Student: The target is a DUF1127 domain-containing protein from Paracoccaceae.

Target sequence: MLDRIRALLDRWHQLKTVEQLTDRDLDDLGMTRAQIQAFVTMPADVPDRVARMAALFGIPEADLKANHADYLELLGTCAHCTERTACARLLHTSGARAQEATFCPNTPIYSDRARAA

Starting minibinder sequence: NPRANRRAIERGVGLARLFLFLAELEPLSAAAIRRMMRRIDRYIERFKGVPGLRDHVDELREIFRRLDAVDRAMAQ

Tutor: All the structures and binding effects we discuss are computed, not measured.

Student: What happens when binder glutamate 26 goes to glycine and aspartate 71 to glutamate?

Tutor: Predicted binding is about unchanged, so the starting design remains our reference, the best so far. In a binder loop, Glu26 rests against target Phe39, His68 and Tyr71, whereas glycine only grazes the last two. Those glutamate contacts may be worth little. Binder position 71, in helix 3, makes no lasting contact either way.

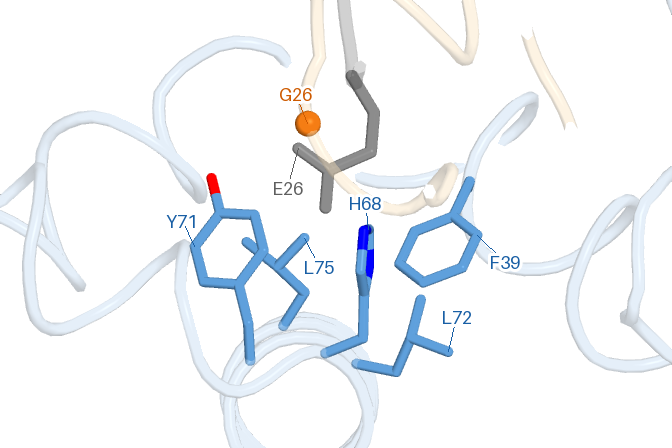
Glutamate 26 to glycine, with the old side chain gray, the new residue orange, and target residues including Phe39, His68 and Tyr71 blue. The close-ups each come from a single predicted structure, whose polar contacts are dashed; only those that persist from model to model count as bonds in the text.

Student: What about leucine 15 to phenylalanine with leucine 22 to glutamine, in helix 1?

Tutor: This variant is far less likely to bind, by the model. Binder Leu15 only skims the target, but Leu22 nestles among target Leu29, Met31, Ile36 and Phe39. A polar amide plausibly suits that greasy patch poorly. However, the variant cannot be placed reliably on the target, and either substitution could contribute.

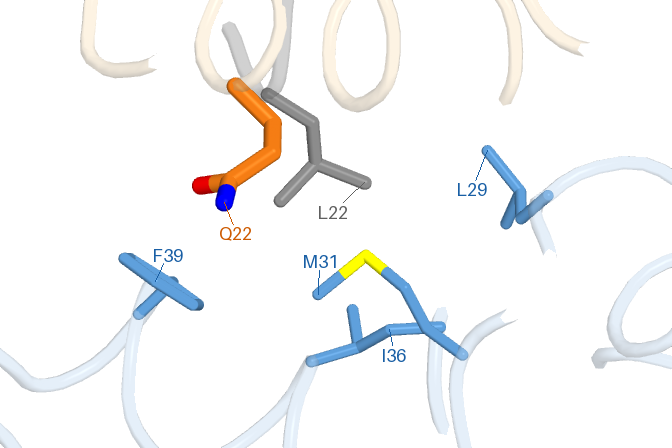
Leucine 22 to glutamine, overlaid on the reference pose beside target Leu29, Met31, Ile36 and Phe39.

Student: And glutamate 26 to glycine together with proline 27 to valine?

Tutor: The pair is predicted to improve binding and becomes the reference. Binder Pro27 has no stable contact, while Val27 touches target Met31, Phe39 and Leu72 and forms a backbone hydrogen bond to His68. Valine offers a hydrophobic side chain, and replacing proline frees the backbone. Gly26 appears neutral in its earlier pairing, but here it may help the loop bend into place.

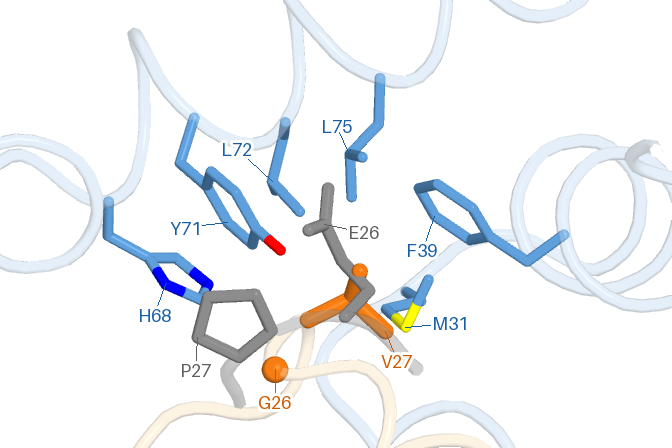
Proline 27 to valine and glutamate 26 to glycine near target Met31, Phe39, His68 and Leu72, with the old binder overlaid on the new pose.

Student: How do leucine 25 to phenylalanine and arginine 35 to phenylalanine fare?

Tutor: They are expected to reduce affinity sharply. Binder Leu25, in helix 1, fits against target Phe39, Met42 and Pro47, and its backbone hydrogen bonds to Tyr71. Phenylalanine keeps only Met42 and Pro47. In helix 2, binder Phe35 still touches target Asp28 but loses arginine's hydrogen bond to that residue's backbone. Either loss could matter.

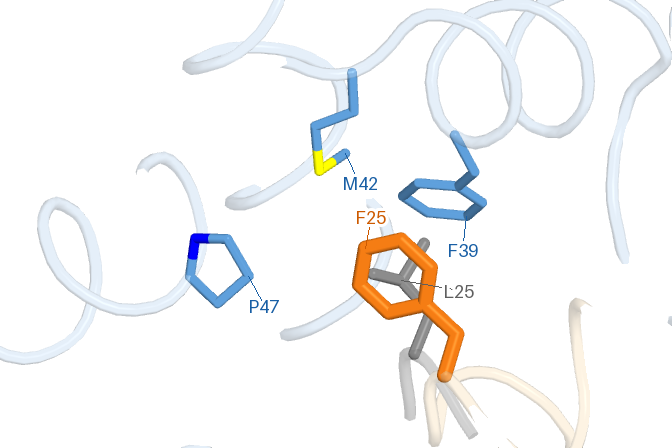
Leucine 25 to phenylalanine beside target Phe39, Met42 and Pro47.

Student: Suppose leucine 25 goes to tryptophan and serine 29 to tyrosine?

Tutor: Predicted binding is reduced. Tyr29, in the binder loop, makes fuller contact with target His68 than serine does. Binder Trp25, though, loses target Phe39 and the backbone bond to Tyr71, just as phenylalanine does. A large ring may fit this site poorly, although neither variant changes position 25 alone.

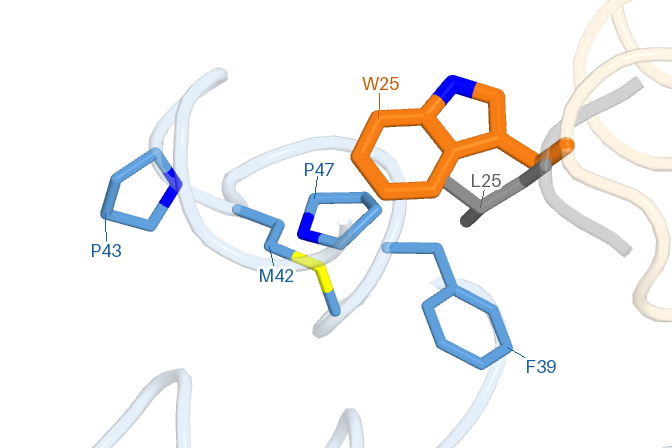
Leucine 25 to tryptophan with target Phe39, Met42, Pro43 and Pro47.

Student: What does arginine 39 to histidine do in helix 2?

Tutor: It leaves predicted binding essentially unchanged, and the reference stays. Binder Arg39 forms salt bridges with target Asp25 and Asp28 but also lies near the positively charged Arg24. Histidine trades all this for a hydrogen bond to Asp28. The lost attraction may be offset by that bond and by reduced repulsion.

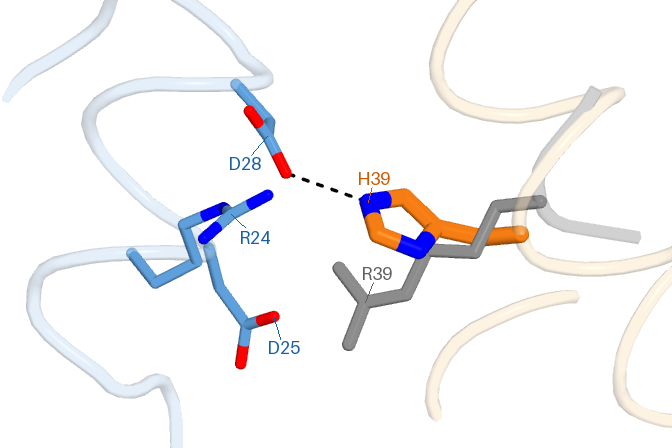
Arginine 39 to histidine near target Arg24, Asp25 and Asp28.

Student: How about phenylalanine 19 to tryptophan with phenylalanine 21 to glutamate?

Tutor: Together, these helix 1 substitutions are expected to hurt binding. Binder Trp19 meets target Leu29, as phenylalanine does. Binder Glu21 gains a salt bridge to target Arg11 and a hydrogen bond to Gln14, but gives up the ring's contact with Phe39 and Val40. The polar bonds may not repay that hydrophobic loss, though added bulk at position 19 could also count.

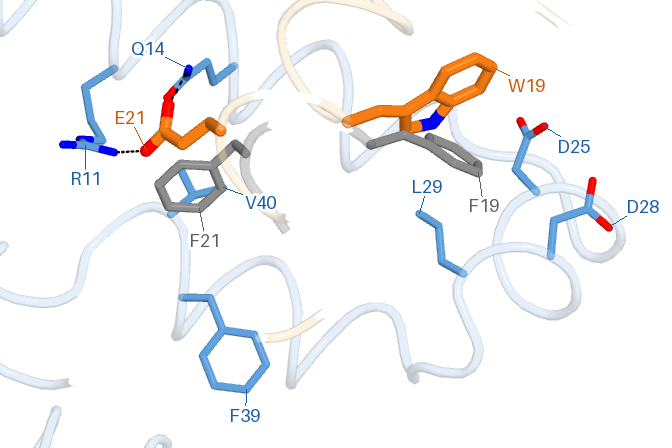
Phenylalanine 21 to glutamate and phenylalanine 19 to tryptophan, with target Arg11, Gln14, Leu29, Phe39 and Val40.

Student: And serine 29 to arginine by itself?

Tutor: That is expected to enhance affinity, and it carries forward into the reference. Binder Ser29 hardly reaches target His68, while arginine lies against it. No new salt bridge appears, so the benefit probably comes from the longer side chain covering more of the histidine.

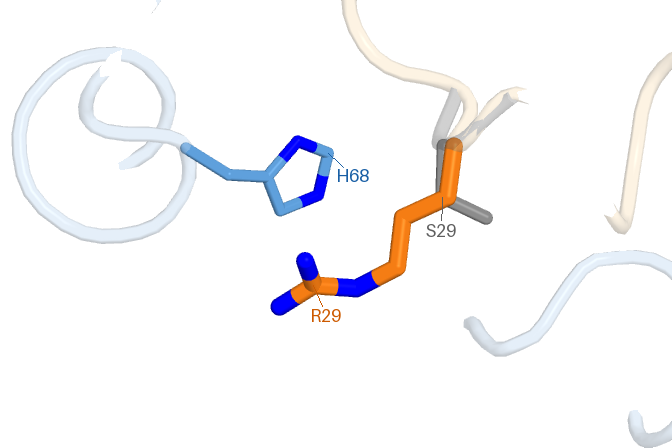
Serine 29 to arginine beside target His68.

Student: What follows from phenylalanine 19 to alanine and phenylalanine 21 to tryptophan?

Tutor: Predicted binding is improved, making this the new reference. Binder Trp21 holds a broader ring against target Phe39 and Val40, while Ala19 nearly lets go of target Leu29. Elsewhere, binder Leu28 gains target Met31, binder Arg35 bonds to the backbone of target Asp27, and binder Leu22 loses target Phe39. The binder may settle differently, but neither substitution can take sole credit.

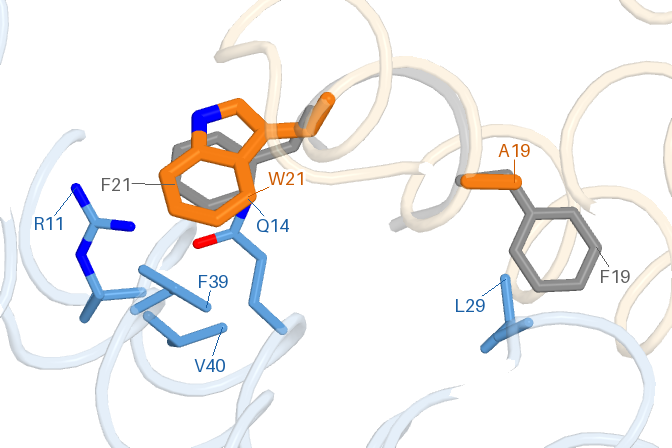
Phenylalanine 21 to tryptophan and phenylalanine 19 to alanine, near target Leu29, Phe39 and Val40.

Student: In the loop, what is the effect of valine 27 to glutamine?

Tutor: It is predicted to impair binding. Glutamine keeps target Phe39 and adds Tyr71 and a backbone bond to His68, but loses Met31 and Leu72. Nearby, binder Leu25 comes away from target Phe39, Met42 and Pro47. A compact nonpolar residue seems to suit this spot and help seat its neighbor.

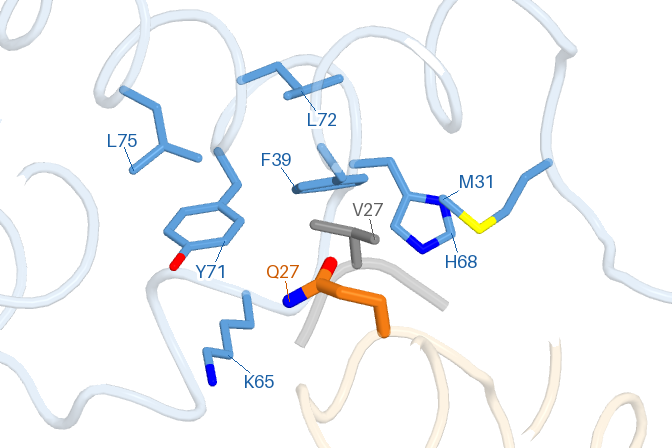
Valine 27 to glutamine among target Met31, Phe39, His68, Tyr71 and Leu72.

Student: What if valine 27 goes to leucine, along with glycine 14 to glutamine?

Tutor: By the model, that variant is less likely to bind. Binder position 14, in helix 1, only brushes the target with either residue. Binder Leu27 keeps target Phe39 and Leu72 and gains a backbone bond to His68, but misses Met31, while binder Leu25 loses target Phe39 and Met42. Shape may matter as well as hydrophobicity, though Gln14 could share responsibility.

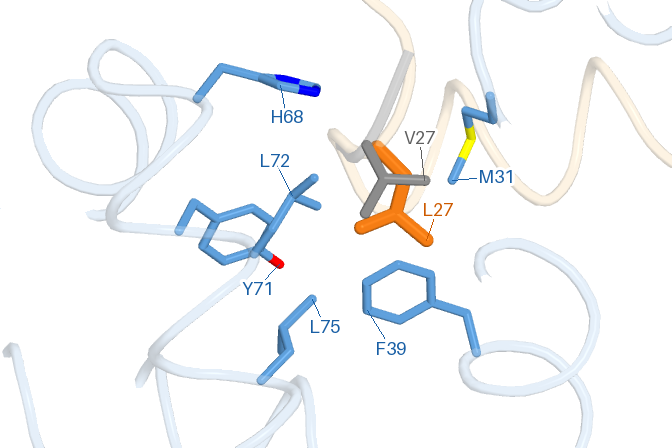
Valine 27 to leucine with target Met31, Phe39, His68 and Leu72.

Student: How do arginine 29 to serine and arginine 39 to leucine compare with the reference?

Tutor: They are expected to reduce affinity. Binder Ser29 retains only a glancing contact with target His68. Binder Leu39 has no steady partner, losing the salt bridges to target Asp25 and Asp28 along with the repulsion from Arg24. The result fits the earlier predicted benefit of Arg29, but this pair alone cannot separate the effects.

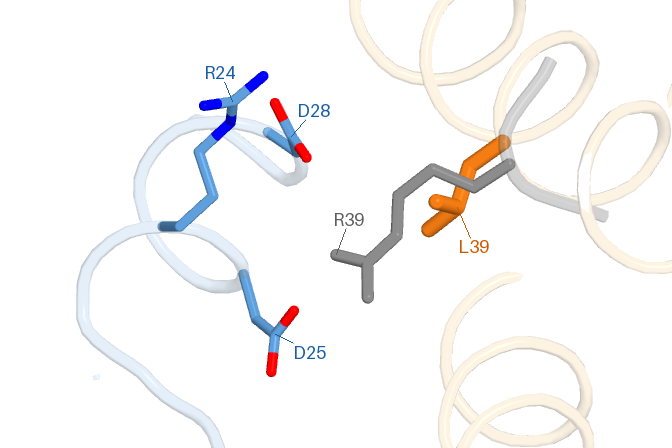
Arginine 39 to leucine near target Arg24, Asp25 and Asp28.

Student: And tryptophan 21 to phenylalanine with aspartate 58 to alanine?

Tutor: Predicted binding stays about the same, so the reference is kept. Either ring at binder position 21 lies against target Phe39 and Val40, and binder position 58, in helix 3, has no persistent contact. Tryptophan's extra size seems dispensable. That hints at a role for Ala19 in the earlier gain, without establishing it.

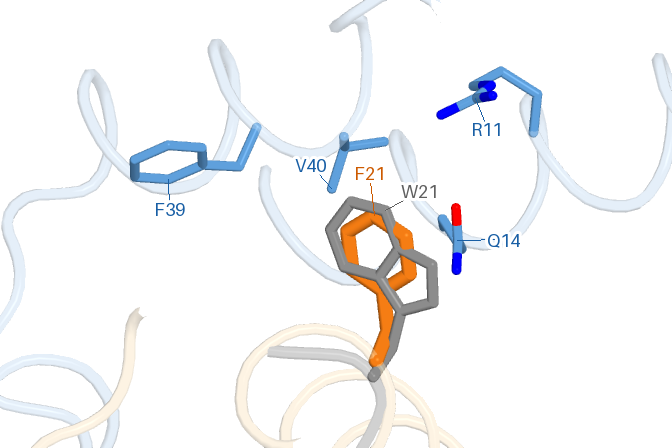
Tryptophan 21 to phenylalanine beside target Arg11, Gln14, Phe39 and Val40.

Student: What does arginine 39 to leucine do on its own?

Tutor: It is expected neither to help nor to hurt appreciably, and it is not carried forward. The salt bridges to target Asp25 and Asp28 vanish, yet they seem to give little net benefit, perhaps because water competes for the charges and target Arg24 is close. The decline when this is paired with arginine 29 to serine therefore points to the loss of binder Arg29.

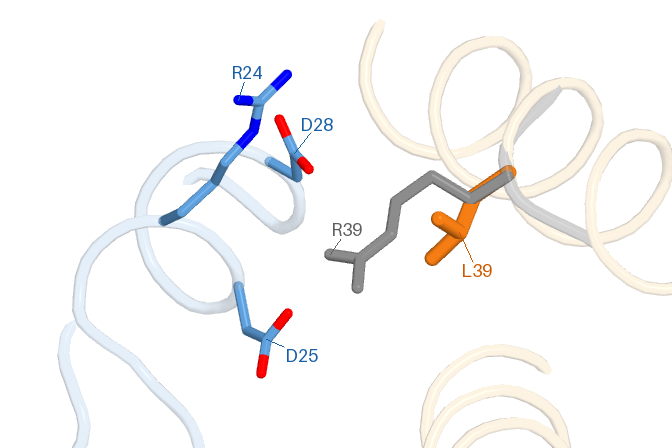
Target Arg24, Asp25 and Asp28 around the binder's arginine 39 to leucine substitution.

Student: What about leucine 25 to phenylalanine plus valine 27 to asparagine?

Tutor: Predicted binding is greatly reduced. Binder Phe25 keeps only a faint touch on target Pro47, losing Phe39, Met42 and the backbone bond to Tyr71. Binder Asn27 holds target Phe39 but loses Met31 and Leu72. Weakening neighboring hydrophobic contacts together probably explains the size of the drop.

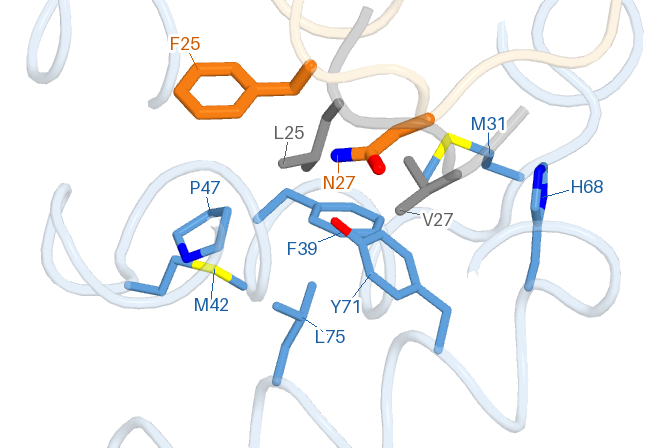
Valine 27 to asparagine and leucine 25 to phenylalanine, with target Met31, Phe39, Met42 and Pro47.

Student: And leucine 25 to phenylalanine with alanine 32 to isoleucine?

Tutor: This pair is predicted to impair binding severely. Here binder Phe25 keeps target Phe39, Met42 and Pro47, but the backbone bond to Tyr71 is again missing. In helix 2, Ile32 adds target Asp28 to alanine's contact with Leu29, while binder Leu28 loses target Leu29 and Met31. Either larger side chain might shift the loop. Every aromatic variant at position 25 loses the Tyr71 bond, making that a more consistent explanation than losing target Phe39.

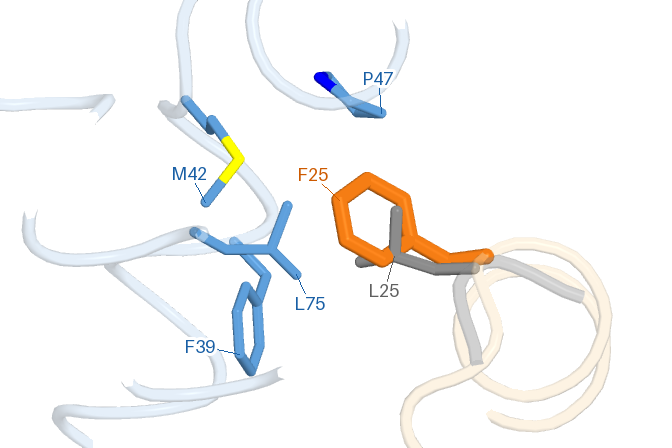
Leucine 25 to phenylalanine among target Phe39, Met42, Pro47 and Leu75.

Student: Which design comes out best overall?

Tutor: The reference carrying Ala19, Trp21, Gly26, Val27 and Arg29. It is far more likely to bind than the start, by the model, and its interface is predicted with confidence.

Final sequence: NPRANRRAIERGVGLARLALWLAELGVLRAAAIRRMMRRIDRYIERFKGVPGLRDHVDELREIFRRLDAVDRAMAQ

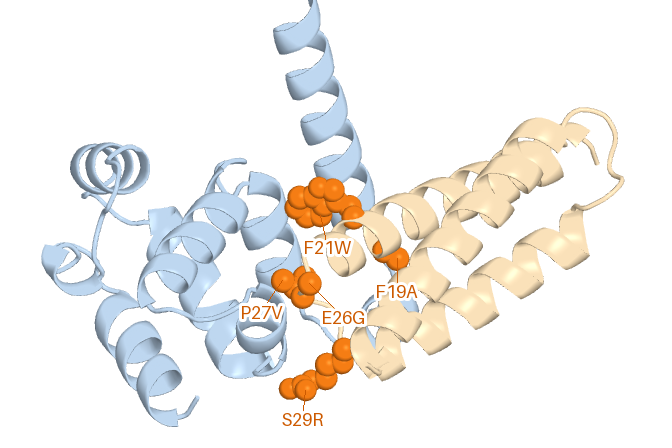
The whole final complex, with the target pale blue, the binder pale orange, and side chains that differ from the start as orange spheres.

Student: So what does this target want from a binder?

Tutor: The predictions favor closely fitted hydrophobic contact around target Phe39. On the binder, that means an aromatic ring at 21, leucine at 25 and compact valine at 27, here following Gly26. Leu18 and Leu22 extend the nonpolar face toward target Ile36. Arginine at binder position 29 is favored, apparently for reaching target His68, and alanine suffices at 19.

Along the target's acidic stretch, binder Arg35 hydrogen bonds to the backbone of Asp27 and Asp28, though its contribution is never isolated. Binder position 39 accepts histidine or leucine despite losing its salt bridges.

The predictions argue against glutamine at binder position 27. On the less certain evidence of paired substitutions, they also disfavor asparagine or leucine there, aromatic rings at 25, and charged or polar replacements at 21 and 22.